# Mutating a minibinder against a DUF2793 domain-containing protein

The starting design was a 66-residue minibinder with five strands, modelled against a DUF2793 domain-containing protein from Pseudomonadota. Its second strand paired with a strand near the target's C-terminus, while other strands lay against a neighbouring surface. No binder was made or tested, and all structures and binding effects are computed predictions.

Target sequence: MTGFSDYTAKKVLDHIVGKTAMGALPTGYIALFTAVGADDGTGFTEVAGGSYARVATAGADWNAAAGSSPSSNSNANAMTFPKPTADWGTVIALGIYDAATGGNLLMWDYLGNYPWLPATISAASPGVITAKGHGYGAGDKVVYSTEFGGTAPAVSQGNLTGLLDVVSPVADSFTVKSGATAVNTSGTGSGMVRKVAAQVISSGVVASFAGGTPGALVLSAA

Starting binder sequence: MKKTYYLFVDYSPKDGSQNISLKRLRYKKFDSEEAAKKEAEKYKGKPNYYVTLLDSDGPYELLESN

Backbone model:
């Protein structure tokens, strides 16, 4: 599930009722992921090598939280990654850590502000994903999840556990492939789908979130 | 058999920002389609909301606010 990690969620809950104060976080570190993991912070694949480092931030780098439904804050100052000296790969998500290396994952989300759409999945070769009004095109990147309810279908070829490519989209349905492999199902399923703005970051290409009022990186609570 | 109806709402702004969003994604349950559609009307004219109507067989309509 995107948003708060389990670590952050527990800290916030204990803070709210006075069990244990959270304390100040002196520096937040922006990280990039090529694969996502679990809410406990395990299983993520962070960019590595090629001069990659997390972007350190201090409180002054952020605008104060404001607004209503959602409330949000954003980066006042630019958050610019080091210039890659080798390919960083395909980035699909970002997060915030409490340390420059290692540490606790605090928050994360997929790249792109795309909605989660309810979906059903047929038993077929390839399995047909029905998501009403999805608006996806061929080659769009999507993810599938049951974290918000639903039951994963039995899969006879490929998998639904990572980044997927949209194939044969029509108005309310599409099929997917995992890499070059069509996803075939032998049972029906349900869940959610979401488009991802995957970004290939090649050697020499600088990634940044521009600062401003508001900045380009927004932490929101809906 | 009596059907149960659900409304699913997500908010996703189209302003070029990158969000890390604390979303609460859950189905709001209704005893009738009329009640579900009445609740969905609250989102008409509100930009960046995605409203899906479901029954026990799954999603059957997406409304997008403007």
């Amino acid at each position: 599930m995107t948003g708060f990690s389990d670590y952050t969620a527990k800290k916030v809950l204990d803070h709210i009722v006075g069990k244990t104060a959270m304390g100040a976080l002196p520096t937040g570190y922006i990280a990039l992921f090529t694969a996502v993991g679990a809410d406990d912070g395990t299983g993520f694949t962070e960019v590595a090598g090629g001069s990659y480092a997390r972007v350190a931030t201090a409180g002054a780098d952020w605008n104060a939280a404001a607004g209503s439904s959602p409330s949000s804050n954003s980066n006042a100052n630019a958050m610019t990654f080091p210039k890659p000296t080798a390919d960083w790969g395909t980035v699909i998500a970002l997060g915030i850590y409490d340390a420059a290396t290692g540490g606790n994952l605090l928050m994360w989300d997929y790249l792109g502000n795309y909605p989660w759409l309810p979906a059903t999945i047929s038993a077929a070769s390839p399995g047909v994903i029905t998501a009403k009004g999805h608006g996806y095109g061929a080659g769009d990147k999507v993810v599938y999840s049951t974290e918000f309810g639903g039951t994963a279908p039995a899969v006879s070829q490929g998998n639904l556990t990572g980044l997927l490519d949209v194939v044969s989209p029509v108005a309310d349905s599409f099929t997917v492939k995992s890499g070059a492999t069509a996803v075939n199902t032998s049972g029906t399923g349900s869940g959610m789908v979401r488009k991802v703005a995957a970004q290939v970051i090649s050697s020499g290409v600088v990634a940044s979130f521009a600062g401003g009022t508001p900045g380009a990186l927004v932490l929101s609570a809906a | 058999m009596k059907k149960t109806y659900y409304l699913f709402v997500d908010y996703s702004p189209k302003d070029g920002s990158q969000n890390i969003s604390l979303k609460r994604l859950r189905y709001k349950k209704f005893d009738s389609e009329e009640a579900a559609k009445k609740e969905a009307e609250k989102y008409k004219g509100k930009p960046n909301y995605y409203v899906t109507l479901l029954d026990s067989d799954g999603p059957y309509e997406l409304l997008e606010s403007n």

In the paired strand, binder Gln18 and Ile20 hydrogen-bonded to the target's backbone and packed among largely nonpolar side chains. Binder Phe8, on the first strand, rested on target Trp116, Pro118 and Met192. Each mutant was built from the best design so far, the incumbent, and compared with it.

## 1. Phe8Tyr and Gln18Asp

Predicted affinity following Phe8Tyr and Gln18Asp turned out lower. Binder Gln18 had packed on target Leu94, Leu111 and Phe209 and hydrogen-bonded to the backbone of Tyr110 and Gly112. The shorter, charged aspartate lost both leucines and Tyr110, suggesting that it lacked the reach. Binder Tyr8 also traded target Trp116 and Pro118 for Phe148, so either mutation could have contributed.

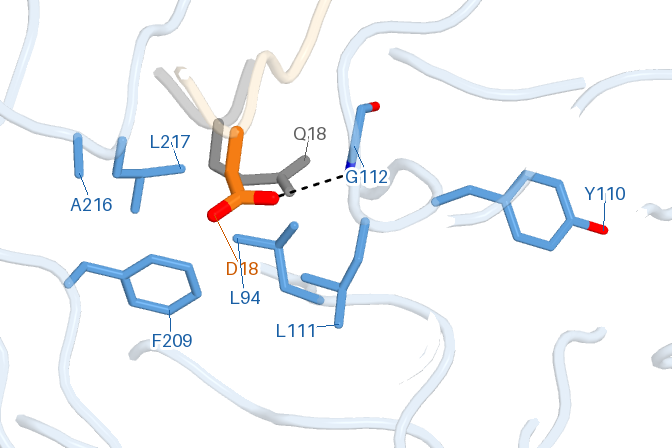
Gln18Asp near target Leu94, Tyr110, Leu111 and Phe209, with the old side chain gray, the new one orange and target residues blue. These views use one predicted model apiece and draw its polar contacts as dashes; the discussion ignores those that don't recur across predictions.

## 2. Ile20Glu and Leu62Glu

Ile20Glu and Leu62Glu seemed to hurt predicted binding severely, and the mutant could not be placed reliably. Binder Ile20 had sat among target Leu94, Ile96, Met107, Trp108, Asp109 and Leu219, where a carboxylate would probably lose its surrounding water and face a like charge. The fifth strand also lost Leu62, which had touched target Lys132 and Gly133.

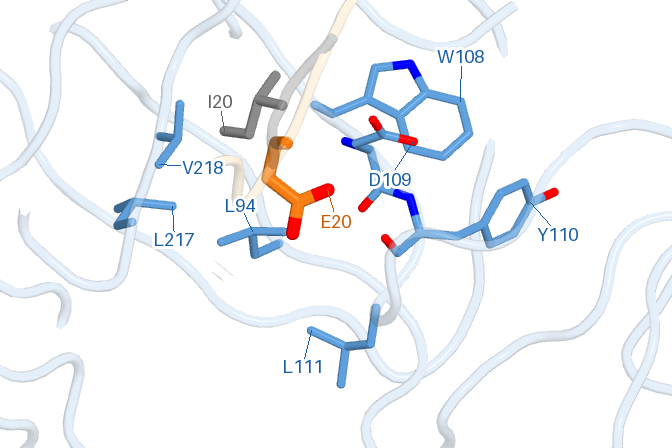
Ile20Glu, laid onto the earlier design's pose, near target Leu94, Trp108 and Asp109.

## 3. Ile20Met and Lys23Trp

The binder with Ile20Met and Lys23Trp was a stronger predicted hit and became the incumbent. Binder Met20 kept the isoleucine's contacts and added target Gly95 and Leu217, as might suit a longer, flexible nonpolar chain. In the following loop, Lys23 had lacked a stable partner, whereas Trp23 packed on target Ala221 and hydrogen-bonded to the backbone of Ala222. The benefit could not be divided between them.

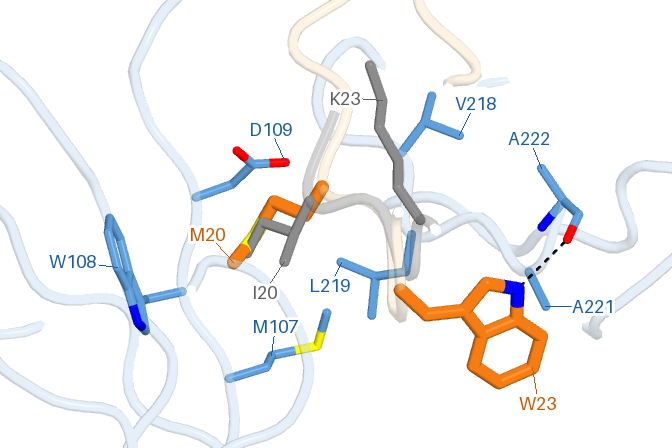
Ile20Met and Lys23Trp with target Met107, Trp108, Leu219, Ala221 and Ala222.

## 4. Ser21Arg and Leu22Phe

What Ser21Arg and Leu22Phe did to modelled binding was weaken it. Binder Arg21 gained a salt bridge with target Asp109 and a bond to the Tyr114 backbone, but approached the like-charged Arg194. Binder Leu22 had packed on target Phe4, Met107, Leu219 and Ser220; phenylalanine kept only the Phe4 packing. Repulsion or a poorly fitting ring may have outweighed the new bonds.

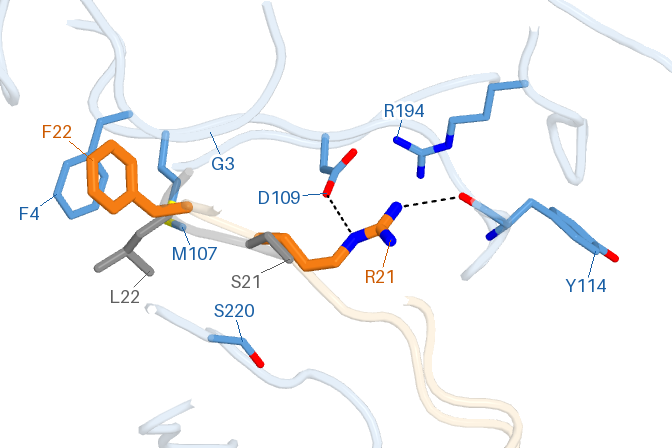
Leu22Phe and Ser21Arg with target Phe4, Met107, Asp109 and Arg194.

## 5. Arg24Met and Thr52Phe

Relative to the incumbent, Arg24Met and Thr52Phe made the predicted interaction much weaker. Binder Arg24 had only grazed target Thr2, and Met24 found no lasting partner. On the fourth strand, Phe52 touched target Pro118 and Met192, just as threonine had. These contacts did not explain so large a drop, although binder Tyr11 and Trp23 also lost their hold on the target's C-terminus.

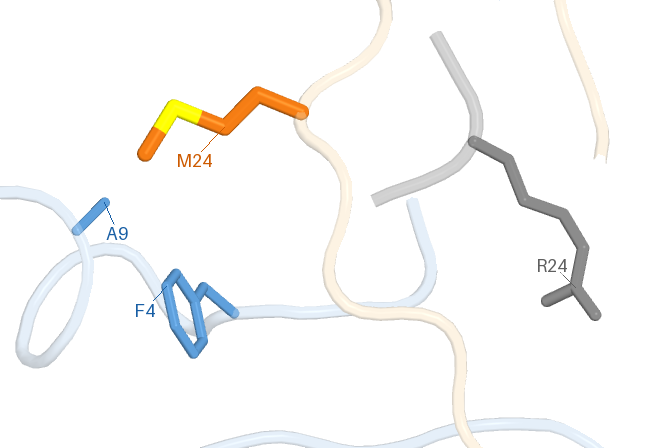
Arg24Met, with the old binder laid onto the new pose, near target Phe4 and Ala9.

## 6. Met20Gly and Arg26Lys

Computed affinity following Met20Gly and Arg26Lys turned out far lower. Glycine removed the side chain that had filled the pocket around target Leu94, Ile96 and Met107, and the position's backbone bonds to Val218 and Ser220 went too. An empty pocket and a floppier strand were likely causes. On the third strand, Lys26 also lost the arginine's packing and hydrogen bond with target Ala222.

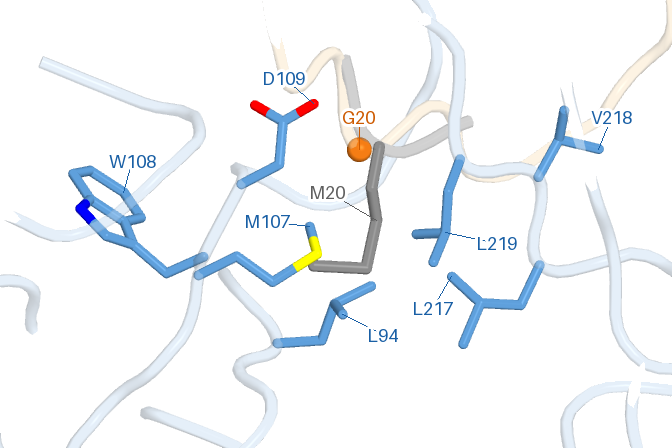
Met20Gly with target Leu94, Met107, Val218 and Leu219.

## 7. Arg24Gln and Tyr50Pro

Arg24Gln and Tyr50Pro appeared to damage predicted binding badly, leaving no trustworthy binding mode. Binder Tyr50 had packed on target Pro115 from the fourth strand. Proline lacks a backbone amide hydrogen and fits poorly within a sheet, so it may have disturbed the fold. However, both mutants that replaced binder Arg24 had fallen sharply, so that residue could have mattered despite its faint contact.

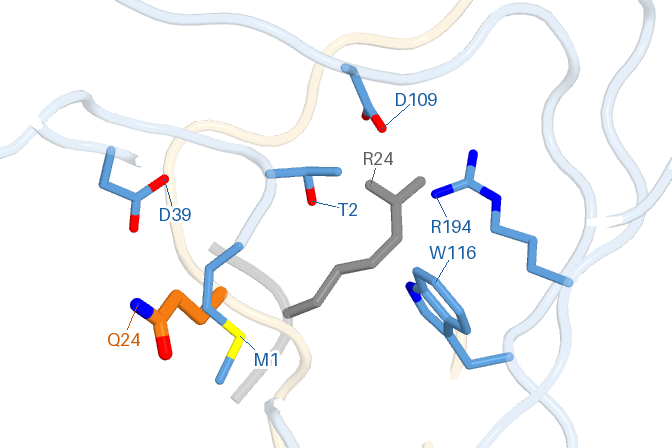
Arg24Gln near target Met1, Thr2 and Asp39.

## 8. Phe8Trp and Leu54Lys

The binder with Phe8Trp and Leu54Lys was a weaker predicted hit than the incumbent. Binder Phe8 had packed on target Trp116, Phe148 and Met192, and the larger indole lost Phe148. On the fourth strand, Lys54 merely brushed that residue, as leucine had, while binder Pro59 lost target Pro118. Extra bulk or charge may have fitted this nonpolar patch poorly.

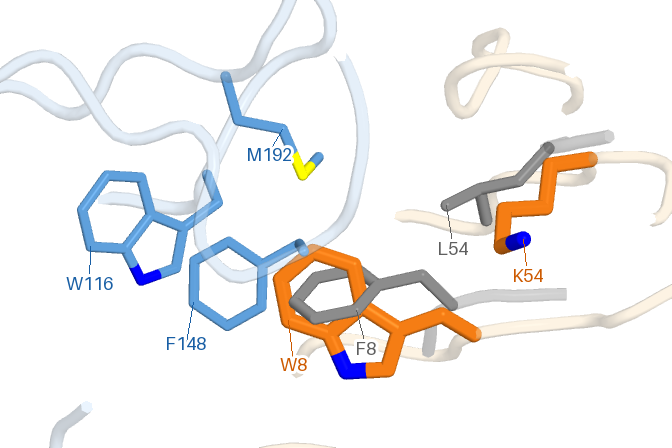
Phe8Trp and Leu54Lys with target Trp116, Phe148 and Met192.

## 9. Asn19Leu and Trp23Lys

The expected effect of Asn19Leu and Trp23Lys was to weaken binding. Binder Asn19 had hydrogen-bonded to target Asn113 and Ser220; Leu19 lost those bonds and packed on Val218 instead. Restoring binder Lys23 gave up the tryptophan's contacts with target Ala221 and Ala222. Either loss could have accounted for the result.

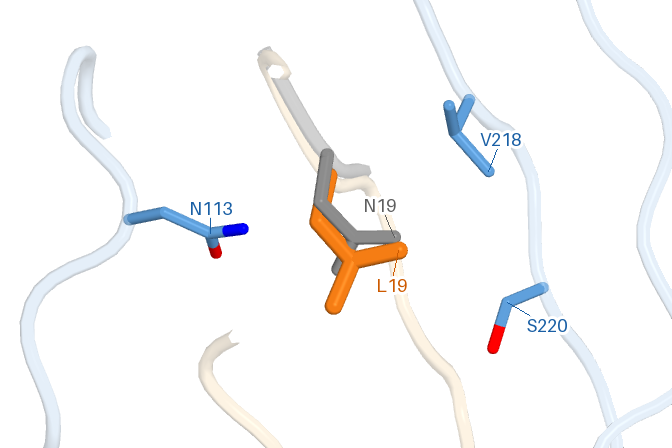
Asn19Leu with target Asn113, Val218 and Ser220.

## 10. Gln18Arg and Glu61Gly

Compared with the incumbent, Gln18Arg and Glu61Gly made the modelled interaction far weaker, and its geometry was uncertain. Binder Gln18 had combined nonpolar packing with bonds to the target's backbone. Both its charged replacements, aspartate and now arginine, appeared in poorer mutants, suggesting that the site preferred a neutral amide. Binder Glu61 had scarcely reached target Pro118, but glycine could have loosened the fifth strand.

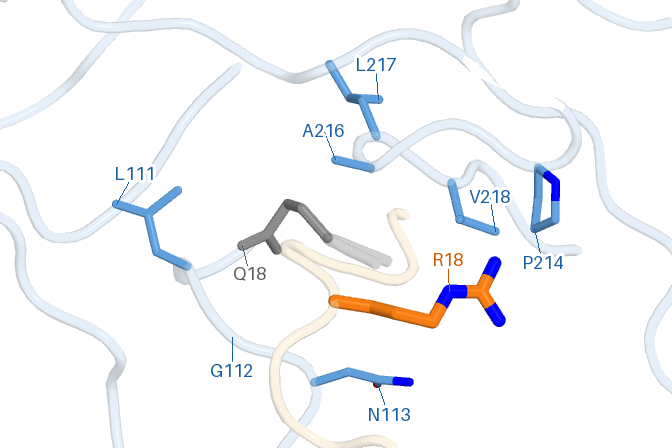
Gln18Arg near target Leu111, Gly112, Ala216 and Leu217.

## 11. Phe8Val and Ser12Gln

Predicted affinity following Phe8Val and Ser12Gln turned out higher, and this mutant became the incumbent. Binder Gln12 kept the serine's contacts with target Tyr114 and Pro115 and extended to Asn113. Val8 retained only target Phe148, so a ring there was evidently dispensable. Binder Arg24 also engaged target Ser5 and Asp6. The smaller, strand-favouring valine may have let the binder settle differently, but neither mutation was tried alone.

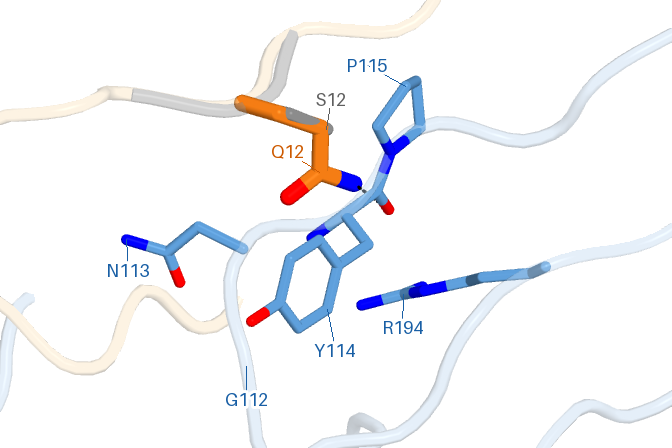
Ser12Gln with target Asn113, Tyr114 and Pro115.

## 12. Pro59Leu and Leu62Asp

Pro59Leu and Leu62Asp seemed to hurt computed binding greatly. From its loop, binder Pro59 had packed on target Pro118, Gly149, Gly191 and Met192, whereas leucine made no consistent contact. Asp62 all but lost the leucine's packing on target Pro118, and binder Arg24 let go of target Ser5 and Asp6. The compact proline ring may have both shaped the loop and fitted the surface.

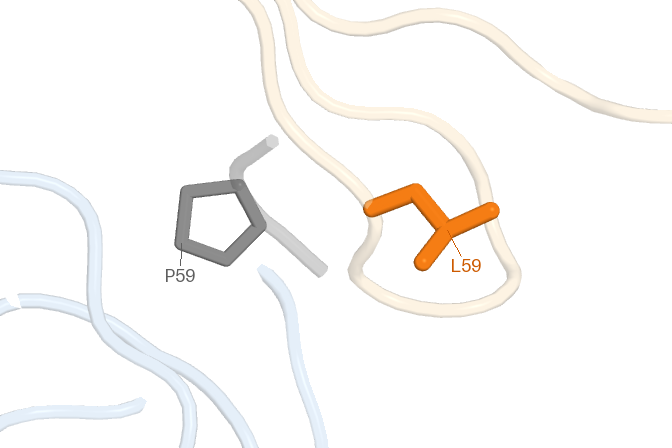
Pro59Leu, with the old binder laid onto the new pose and no target residue close enough to be drawn.

## 13. Tyr11Gly and Leu25Phe

The binder with Tyr11Gly and Leu25Phe was a far weaker predicted hit, with no dependable placement. Binder Tyr11 had covered target Pro70, Ser220 and Ala222; glycine removed that ring and could have destabilized the first strand. Loop residue Leu25 had rested on target Trp116 and Phe148, where phenylalanine might have been crowded.

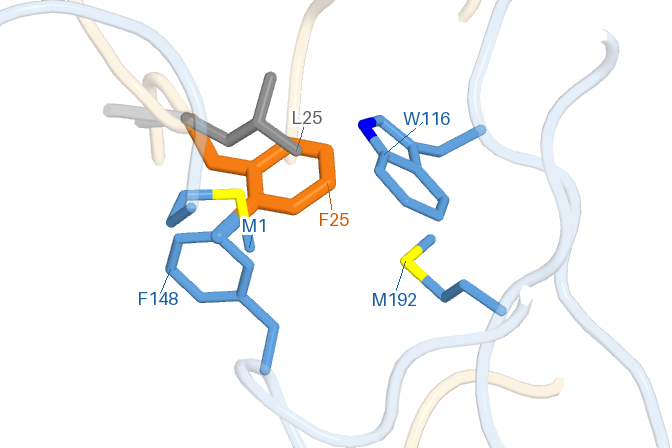
Leu25Phe near target Trp116, Phe148 and Met192.

## 14. Asp10Glu and Pro59Ala

What Asp10Glu and Pro59Ala did to predicted binding was weaken it. Binder Glu10 preserved the aspartate's bond to the backbone of target Trp116 and added packing on Pro115 and Trp116. Ala59, like leucine before it, lost the proline's contacts, although binder Tyr60 now engaged target Pro118, Gly149 and Gly150. Losing the proline was the likelier cause.

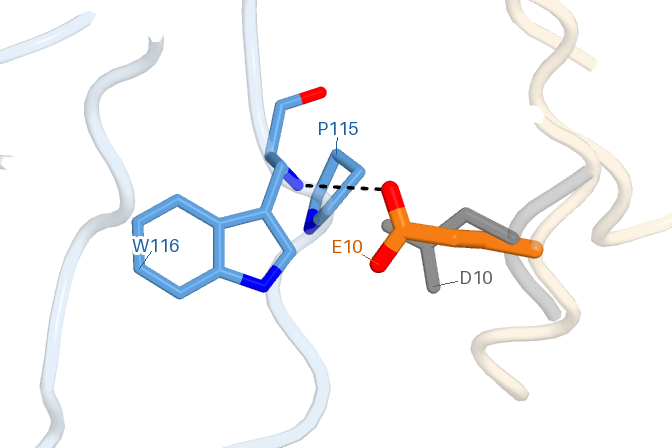
Asp10Glu with target Pro115 and Trp116.

## 15. Tyr11Ser and Met20Ile

Against the incumbent, Tyr11Ser and Met20Ile made the computed interaction much weaker. Binder Ser11 held none of the tyrosine's contacts, while Ile20 kept all the methionine's except target Gly95. Binder Leu22 and Trp23 also lost bonds to the target's backbone. Together with the glycine mutant, this pointed toward a need for bulk at position 11, though the return to isoleucine may have contributed.

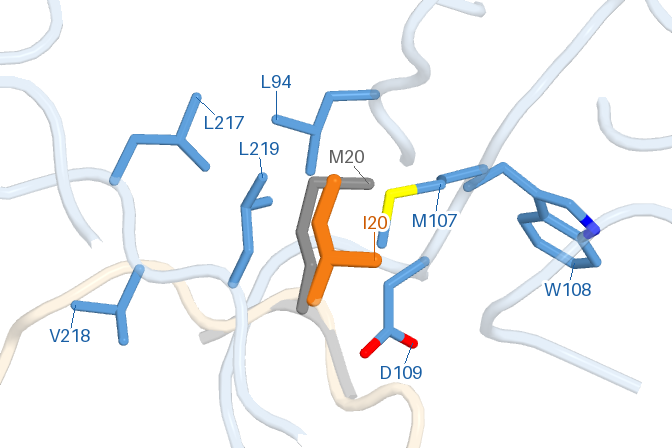
Met20Ile with target Leu94, Met107, Trp108 and Leu219.

## 16. Asp15Gly and Leu22Phe

Modelled affinity following Asp15Gly and Leu22Phe turned out lower. Loop residue Asp15 had only skimmed target Asn113, so glycine gave up little contact. Binder Phe22 again lost packing on target Met107 and the backbone bond to Phe4, and nearby Arg24 lost contacts with the target's N-terminal segment. The repetition suggested that leucine fitted here better than a rigid ring.

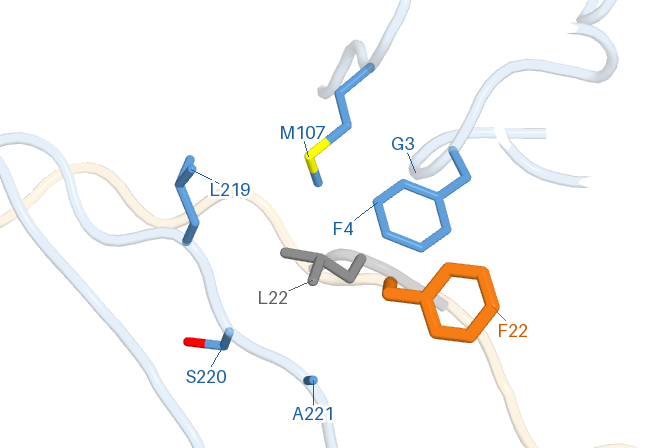
Leu22Phe with target Phe4, Met107, Ser220 and Ala221.

## 17. Asp10Ile and Met20Lys

Asp10Ile and Met20Lys appeared to harm predicted binding severely, and no credible complex emerged. Isoleucine could not supply the side-chain hydrogen bond that binder Asp10 had offered the backbone of target Trp116. Binder Lys20 brought a charge to the methionine's pocket. As with glutamate, burying that charge was probably costly, even with target Asp109 nearby.

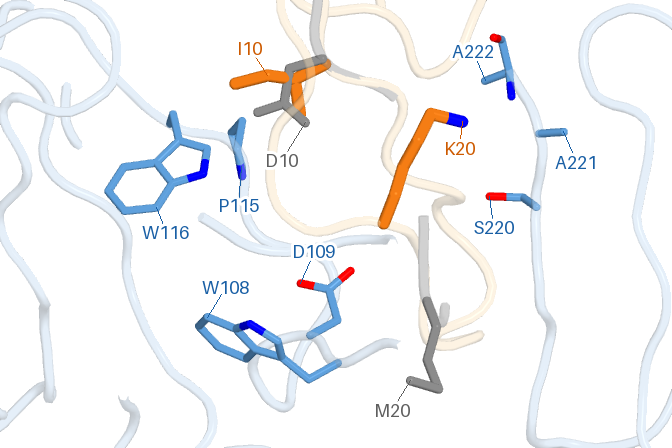
Met20Lys and Asp10Ile, laid onto the earlier design's pose, near target Trp108, Asp109, Pro115 and Trp116.

## 18. Pro13Leu and Asp57Trp

The binder with Pro13Leu and Asp57Trp was a much weaker predicted hit. Binder Leu13 kept its backbone bond to target Asn113 but shifted its packing to Val218. Trp57 exchanged a backbone bond to target Ser190 for packing on Phe148 and Gly149, while binder Val8 lost Phe148. The contacts did not readily explain the size of the drop; proline and aspartate may have supported their loops' shapes.

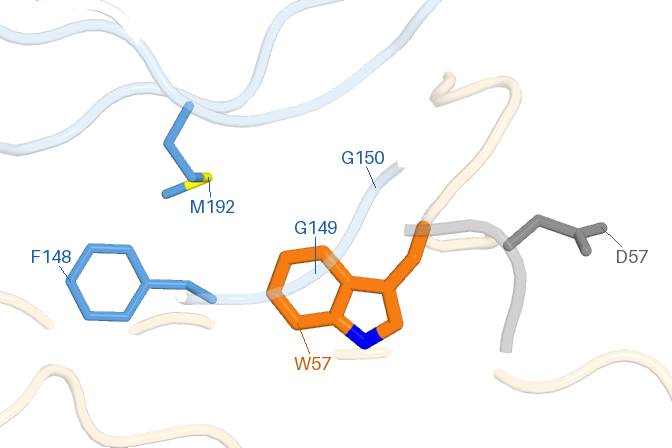
Asp57Trp with target Phe148, Gly149, Gly150 and Met192.

## The final design and what the target favors

Mutant 11 was the best overall, carrying Phe8Val, Ser12Gln, Ile20Met and Lys23Trp. It was predicted to bind far better than the starting design, with a confidently modelled interface.

Final binder sequence: MKKTYYLVVDYQPKDGSQNMSLWRLRYKKFDSEEAAKKEAEKYKGKPNYYVTLLDSDGPYELLESN

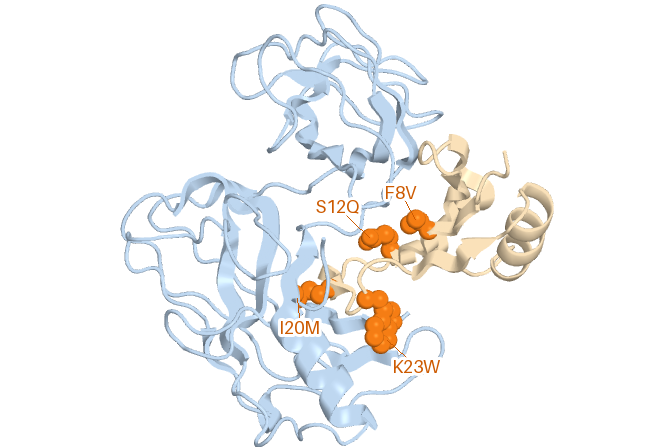
The whole final complex, with the target pale blue, the binder pale orange and side chains that differ from the start shown as orange spheres.

Because mutations came in pairs, each preference remained an inference. The predictions favored a binder strand paired with target Ala216, Val218 and Ser220, with a neutral glutamine at 18, a hydrogen-bonding asparagine at 19, methionine filling the nonpolar pocket at 20 and leucine at 22. Binder Tyr11 and Trp23 supplied rings against the target's C-terminus, and Arg24 formed salt bridges with target Asp6 and Asp39.

On the neighbouring surface, the predictions favored a small nonpolar residue at binder position 8, a hydrogen-bond acceptor at 10, glutamine at 12 and proline at 59. They argued against charge at 18 or 20, glycine at 20, small residues at 11, phenylalanine at 22, proline within the fourth strand, and replacing binder Arg24 or Pro59.